Reading the interface of a minibinder against an atypical PilZ domain protein

Our starting design is a helical minibinder of 88 residues, which lays its second and third helices against a largely helical surface. That surface belongs to a cyclic di-GMP receptor from Neisseriaceae, a protein containing an atypical PilZ domain. All the structures and binding outcomes here are computed, and none is measured.

The target: MPMLPQLDTVSFDDALPLALLSTSEYGPKLARETRLALRVLAAAPAGSDGGDPQLLRLEAKLDLALELALFGRHPETPACRACRLGLAEIVWLQDEAAGMGDALLRLSPNPDSALTLFLPVAVSASQEDGRTLVRARLGASFDDSTRDAWEKWVFRRHREAIRQQS

The starting binder: SEEEILEQIKLIRTPAWQALHTKFVFFLDIVAPVIDEAKRLGDEEALGEGLSAHSGHSALIKAKLGNQPEVYKVFLEARDDFLRRVNR

In the middle of the interface, binder Phe26 and Phe27 rest among target leucines and alanines. Beside them, binder Lys23 and Asp29 form salt bridges. We compare each candidate with the reference, the best design so far, which begins as this one.

Our first candidate carries K23H and D29Y. Lys23 pairs with target Glu59 and Asp63, and Asp29 with target Arg32. Swapping in these residues is predicted to leave a weaker binder. No reliable pose emerges, but losing those charge pairs is a plausible cause.

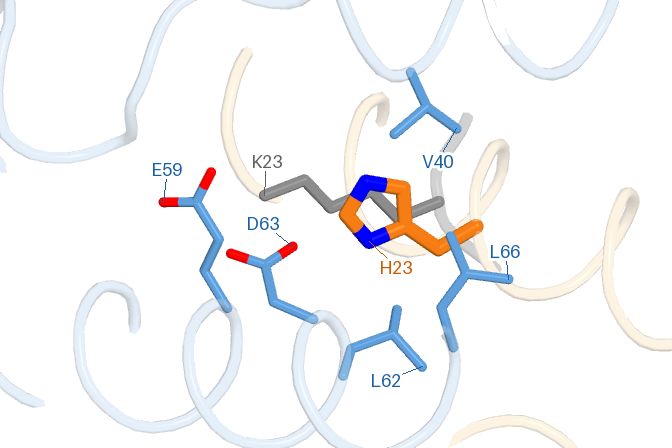
K23H, with the old side chain gray, the new one orange, and target residues including Glu59 and Asp63 blue. These views use one predicted model apiece and draw its polar contacts as dashes; a bond that most other predictions lack is treated as absent in the text.

Next come W17L and I30L. Trp17 touches target Leu55, while Ile30 lies against target Glu33, Ala69, Leu70 and Arg73. Under this variant, the modelled interaction is disfavoured. Its placement is uncertain, and we cannot separate the two substitutions.

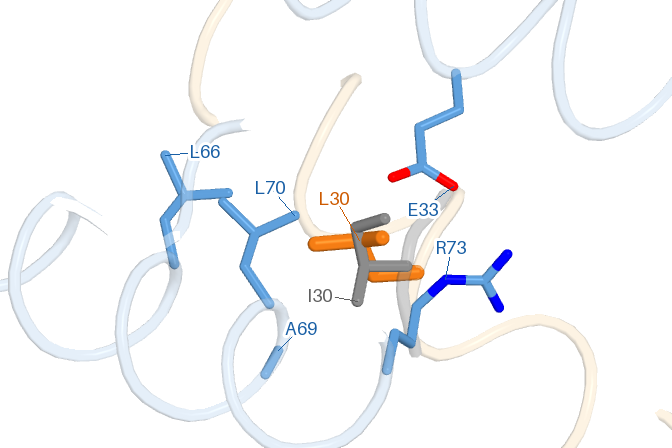
I30L among target Glu33, Ala69, Leu70 and Arg73.

Now take F24V with D29W. Phe24 grazes target Leu62, and Asp29 meets target Arg32 and Leu36. Here the pair lowers predicted binding. We have no dependable structure, though tryptophan cannot replace a salt bridge.

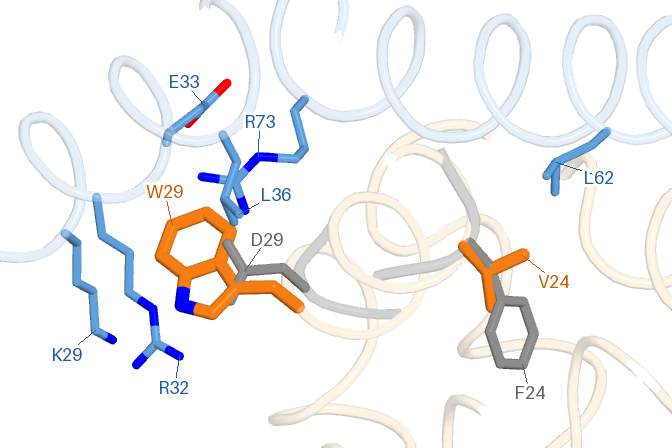
D29W and F24V with target Arg32, Leu36 and Leu62.

A19R comes with F26N. Ala19 just reaches target Ala43, whereas Phe26 nestles among target Leu36, Ala37, Leu66 and Leu70. The computed affinity trails that of the reference. Without a settled pose, we can only suspect that small, polar asparagine suits those leucines poorly.

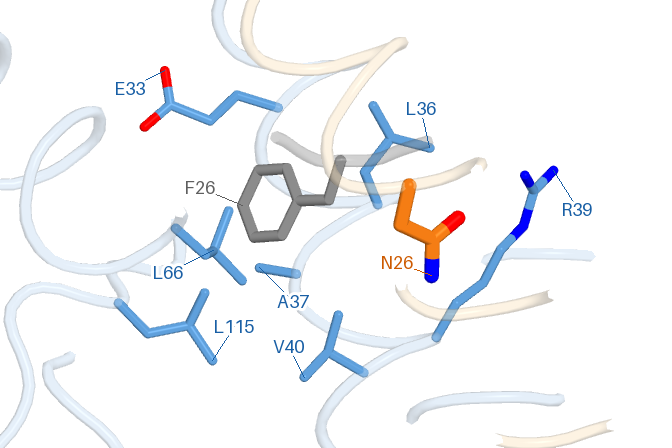
F26N beside target Leu36, Ala37, Val40 and Leu66.

K23R and I30K change the lysine facing target Glu59 and Asp63 and the isoleucine facing target Leu70 and Arg73. Introduced into this binder, they are a predicted setback. The geometry is unresolved, but a lysine may be unwelcome beside leucine and arginine.

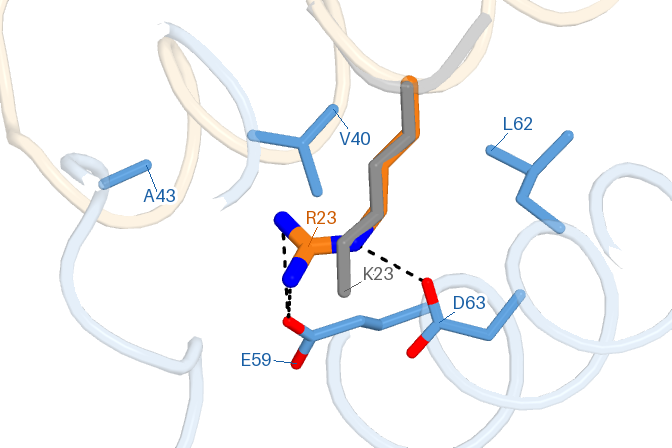
K23R near target Glu59, Leu62 and Asp63.

Consider V25T and K64V. Val25 touches target Leu36, and Lys64 touches target Leu58 and makes a backbone hydrogen bond with target Gln54. If we introduce both, we expect looser binding. There is no trustworthy pose to tell us why.

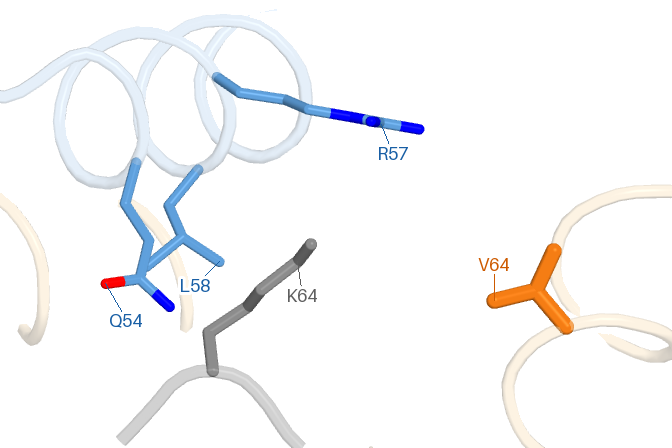
K64V, laid onto the earlier design's pose, with target Gln54, Arg57 and Leu58.

Now A19R is paired with H57L. Ala19 skims target Ala43, and His57, on the third helix, rests on target Ala65. Swapping these in is predicted to leave a far stronger binder, which becomes the reference. Arg19 reaches a target loop, touching Ala43 and Ala46 and hydrogen bonding to the Ala44 backbone, and forms salt bridges with target Asp49 and Glu59. Leu57 settles on target Leu62. Both charge pairing and nonpolar packing may contribute. The earlier A19R candidate also lost Phe26, which could have masked a benefit.

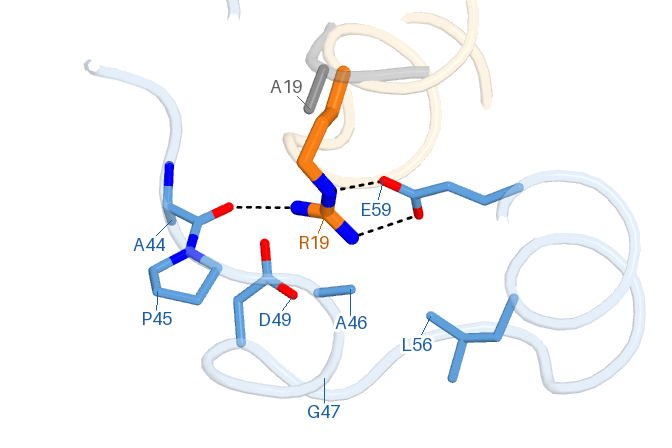
A19R with target Ala44, Ala46, Asp49 and Glu59.

We turn to P33D and L65F. Pro33 brushes target Lys29 and Arg73, and Leu65 lies on target Leu58. Under this variant, the modelled interaction is favoured, and we keep both. Asp33 forms salt bridges with target Arg32 and Arg73, despite target Glu33 nearby, and Phe65 stays on Leu58. The added charge pairs probably help, and removing a proline may also steady the helix.

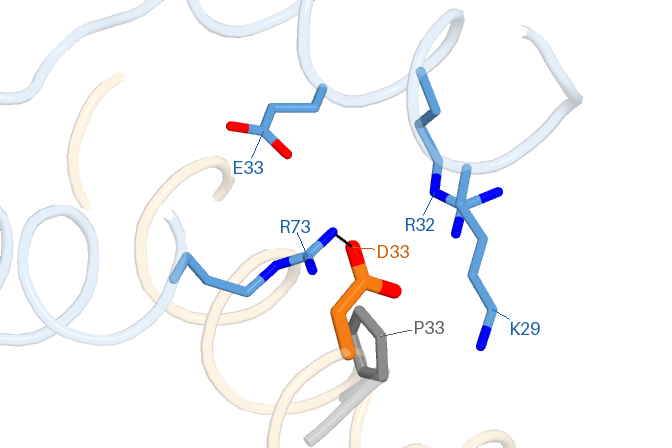
P33D among target Lys29, Arg32, Glu33 and Arg73.

Next are W17F and T22D. Trp17 now has no consistent target contact, and Thr22 leans on target Arg39. Here the pair raises predicted binding, and both carry forward. Phe17 only grazes target Leu55, while Asp22 remains against Arg39. Opposite charges may help, but no salt bridge appears, so the contacts explain little.

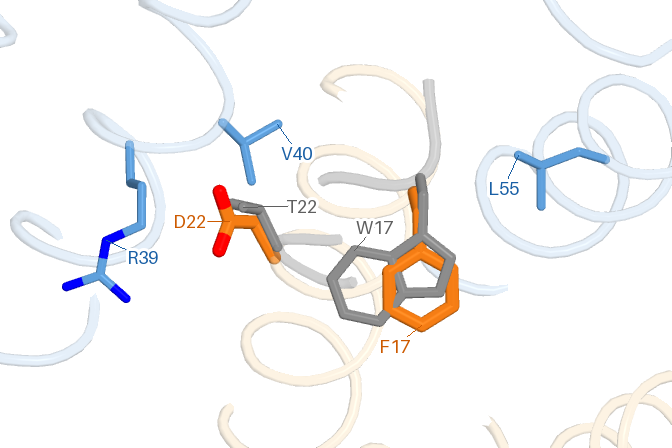
T22D and W17F with target Arg39, Val40 and Leu55.

P15N and D22F alter a proline at the fringe of target Asp49 and that aspartate beside target Arg39. The computed affinity falls below the reference's. Yet Asn15 hydrogen bonds to target Ser48 and Asp49, and Phe22 touches target Arg39 and Ala43. Perhaps these additions cannot repay the loss of an acid beside arginine.

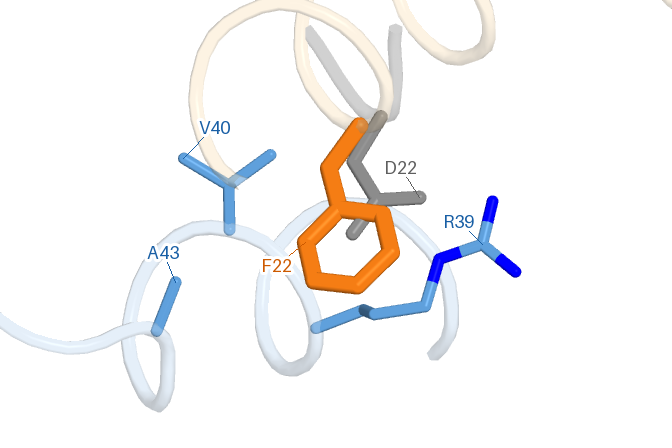
D22F beside target Arg39, Val40 and Ala43.

Take F26N with I30M. Phe26 now fills a patch of target Leu36, Ala37, Val40, Leu66, Leu70 and Leu115, with Ile30 alongside on target Ala69 and Leu70. Together they are a large predicted setback. The binder sits differently: Asn26 has no lasting contact, and Met30 meets target Leu56, Arg57 and Ala60. This suggests the original pose has lost an anchor.

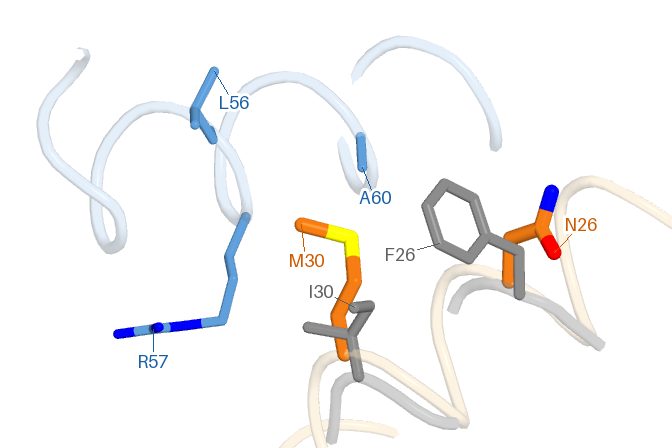
I30M and F26N, with the old binder laid onto the new pose, near target Leu56, Arg57 and Ala60.

Another candidate joins F26N to K64D, changing the ring in that patch and the lysine on target Leu58. If we introduce both, we expect much looser binding. No convincing pose forms, and the missing ring is again a suspect.

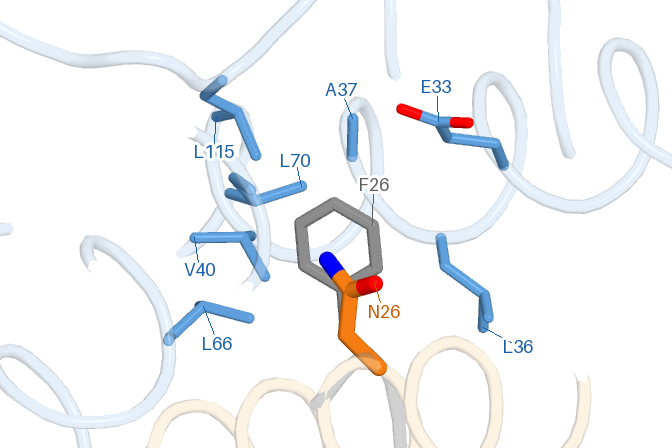
F26N among target Leu36, Val40, Leu66 and Leu115.

On the third helix, L57K and K64Q replace residues touching target Leu62 and Leu58, respectively. Swapping them in is predicted to leave about as good a binder, so the reference stays. Lys57 lies on target Leu62 and Ala65, and Gln64 keeps Leu58 while hydrogen bonding to target Gln54. Lysine's long hydrocarbon stem may stand in for leucine.

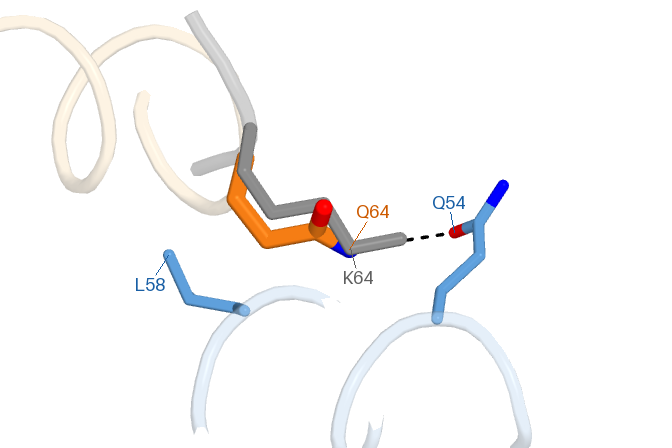
K64Q with target Gln54 and Leu58.

F26Y and I30L revisit the ring in the leucine patch and its neighbour on target Ala69 and Leu70. Under this variant, the modelled interaction is essentially unaffected, and neither is adopted. Tyr26 keeps most of the patch, and Leu30 keeps isoleucine's partners. Similar size and character apparently suffice.

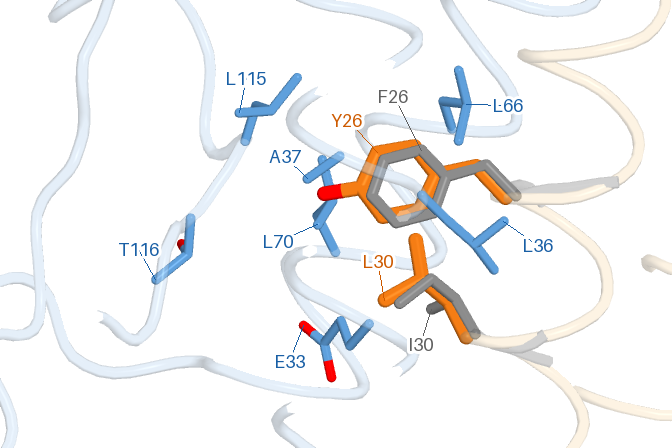
F26Y and I30L with target Leu36, Leu66, Leu70 and Leu115.

Now F26N accompanies D29E. Both original residues touch target Leu36, and Asp29 pairs with target Arg32. Here the substitutions sharply lower predicted binding, with no reliable placement. Since glutamate preserves the charge, position 26 is the likelier cause.

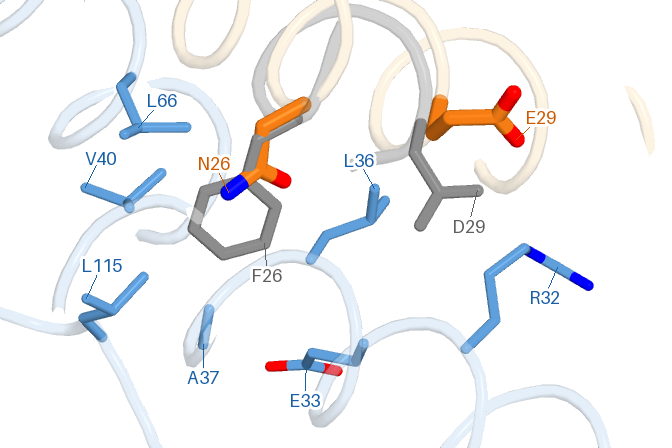
F26N and D29E near target Arg32, Leu36 and Leu66.

Consider F26K and L60G, replacing the ring among the target leucines and a leucine against target Lys61. The computed affinity trails the reference's by far. Lys26 retains part of the patch and hydrogen bonds to the backbone of target Glu33, while Gly60 scarcely reaches target Leu58. A charge in oily surroundings is probably costly, and glycine can weaken a helix as well as its packing.

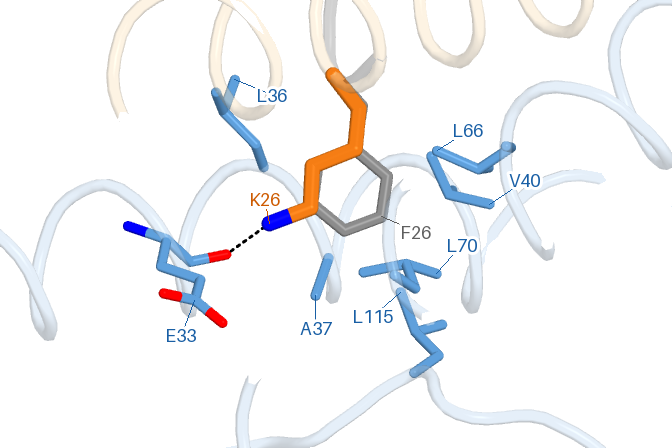
F26K among target Glu33, Leu36, Val40 and Leu66.

Then we have A16R and R19F. Ala16 brushes target Asp49 and Leu55, and Arg19 bridges target Asp49 and Glu59. Introduced together, they are a predicted setback. Arg16 takes over Glu59, and Phe19 lies along the target loop, but neither pairs with Asp49. An arginine seems better placed at 19, within reach of both acids.

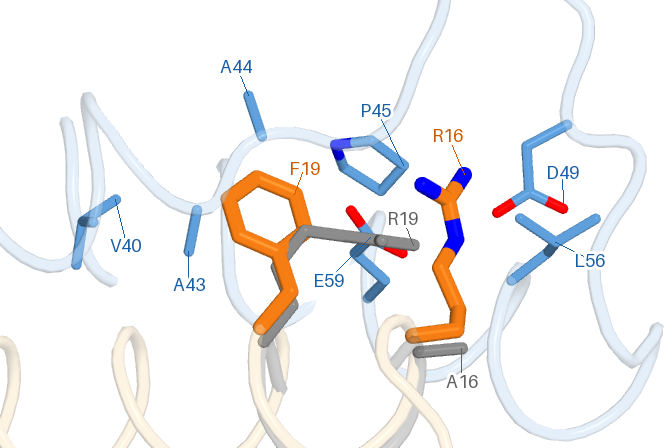
R19F and A16R with target Ala43, Pro45, Asp49 and Glu59.

Take L20V with F26N. Leu20 contacts target Leu58, Glu59 and Leu62, and Phe26 occupies its patch. If we introduce both, we expect far looser binding. Val20 touches target Leu55, Leu58 and Glu59, while Asn26 retains only target Leu36 and Leu66, probably leaving the patch poorly covered.

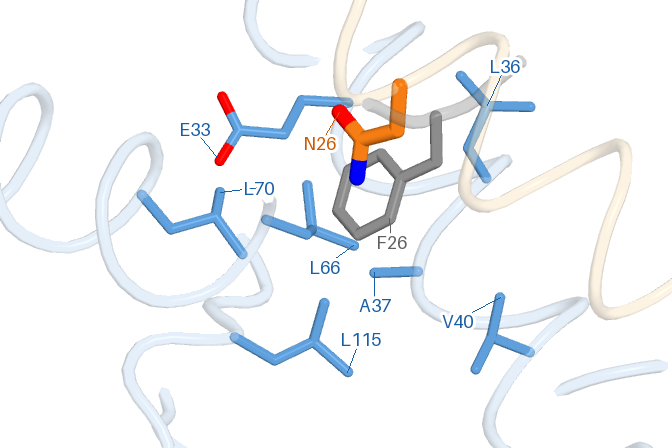
F26N with target Leu36, Val40, Leu66 and Leu70.

The best design overall therefore carries W17F, A19R, T22D, P33D, H57L and L65F. It is predicted to bind far better than the start, with a confidently modelled interface.

Its sequence: SEEEILEQIKLIRTPAFQRLHDKFVFFLDIVADVIDEAKRLGDEEALGEGLSAHSGLSALIKAKFGNQPEVYKVFLEARDDFLRRVNR

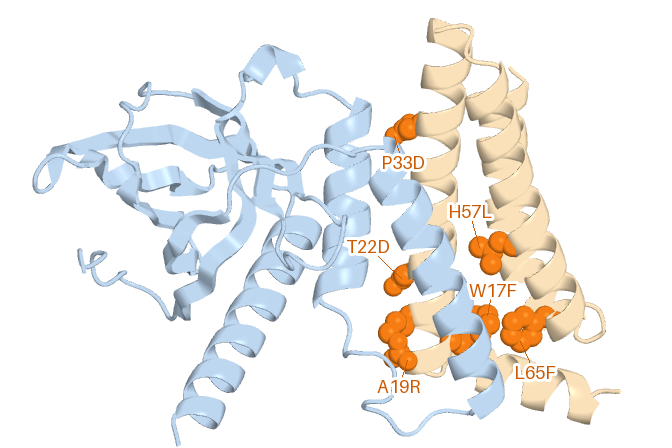
The whole final complex, with the target pale blue, the binder pale orange, and side chains that differ from the start as orange spheres.

So what does this target want? The predictions favour a nonpolar centre on the binder's second helix: an aromatic ring at 26, phenylalanine or tyrosine, supported by Leu20, Phe27 and a branched hydrophobic residue at 30. On the third helix they favour side chains that cover target Leu58 and Leu62, with some latitude at binder positions 57 and 64.

Around that centre, they favour complementary charges: binder Arg19 and Lys23 toward target Asp49, Glu59 and Asp63, and binder aspartates at 22, 29 and 33 toward target Arg39, Arg32 and Arg73. Because the substitutions come in pairs, each individual preference is an inference. The predictions advise against giving up those charges for extra bulk and, most consistently, against a small polar or charged side chain at 26.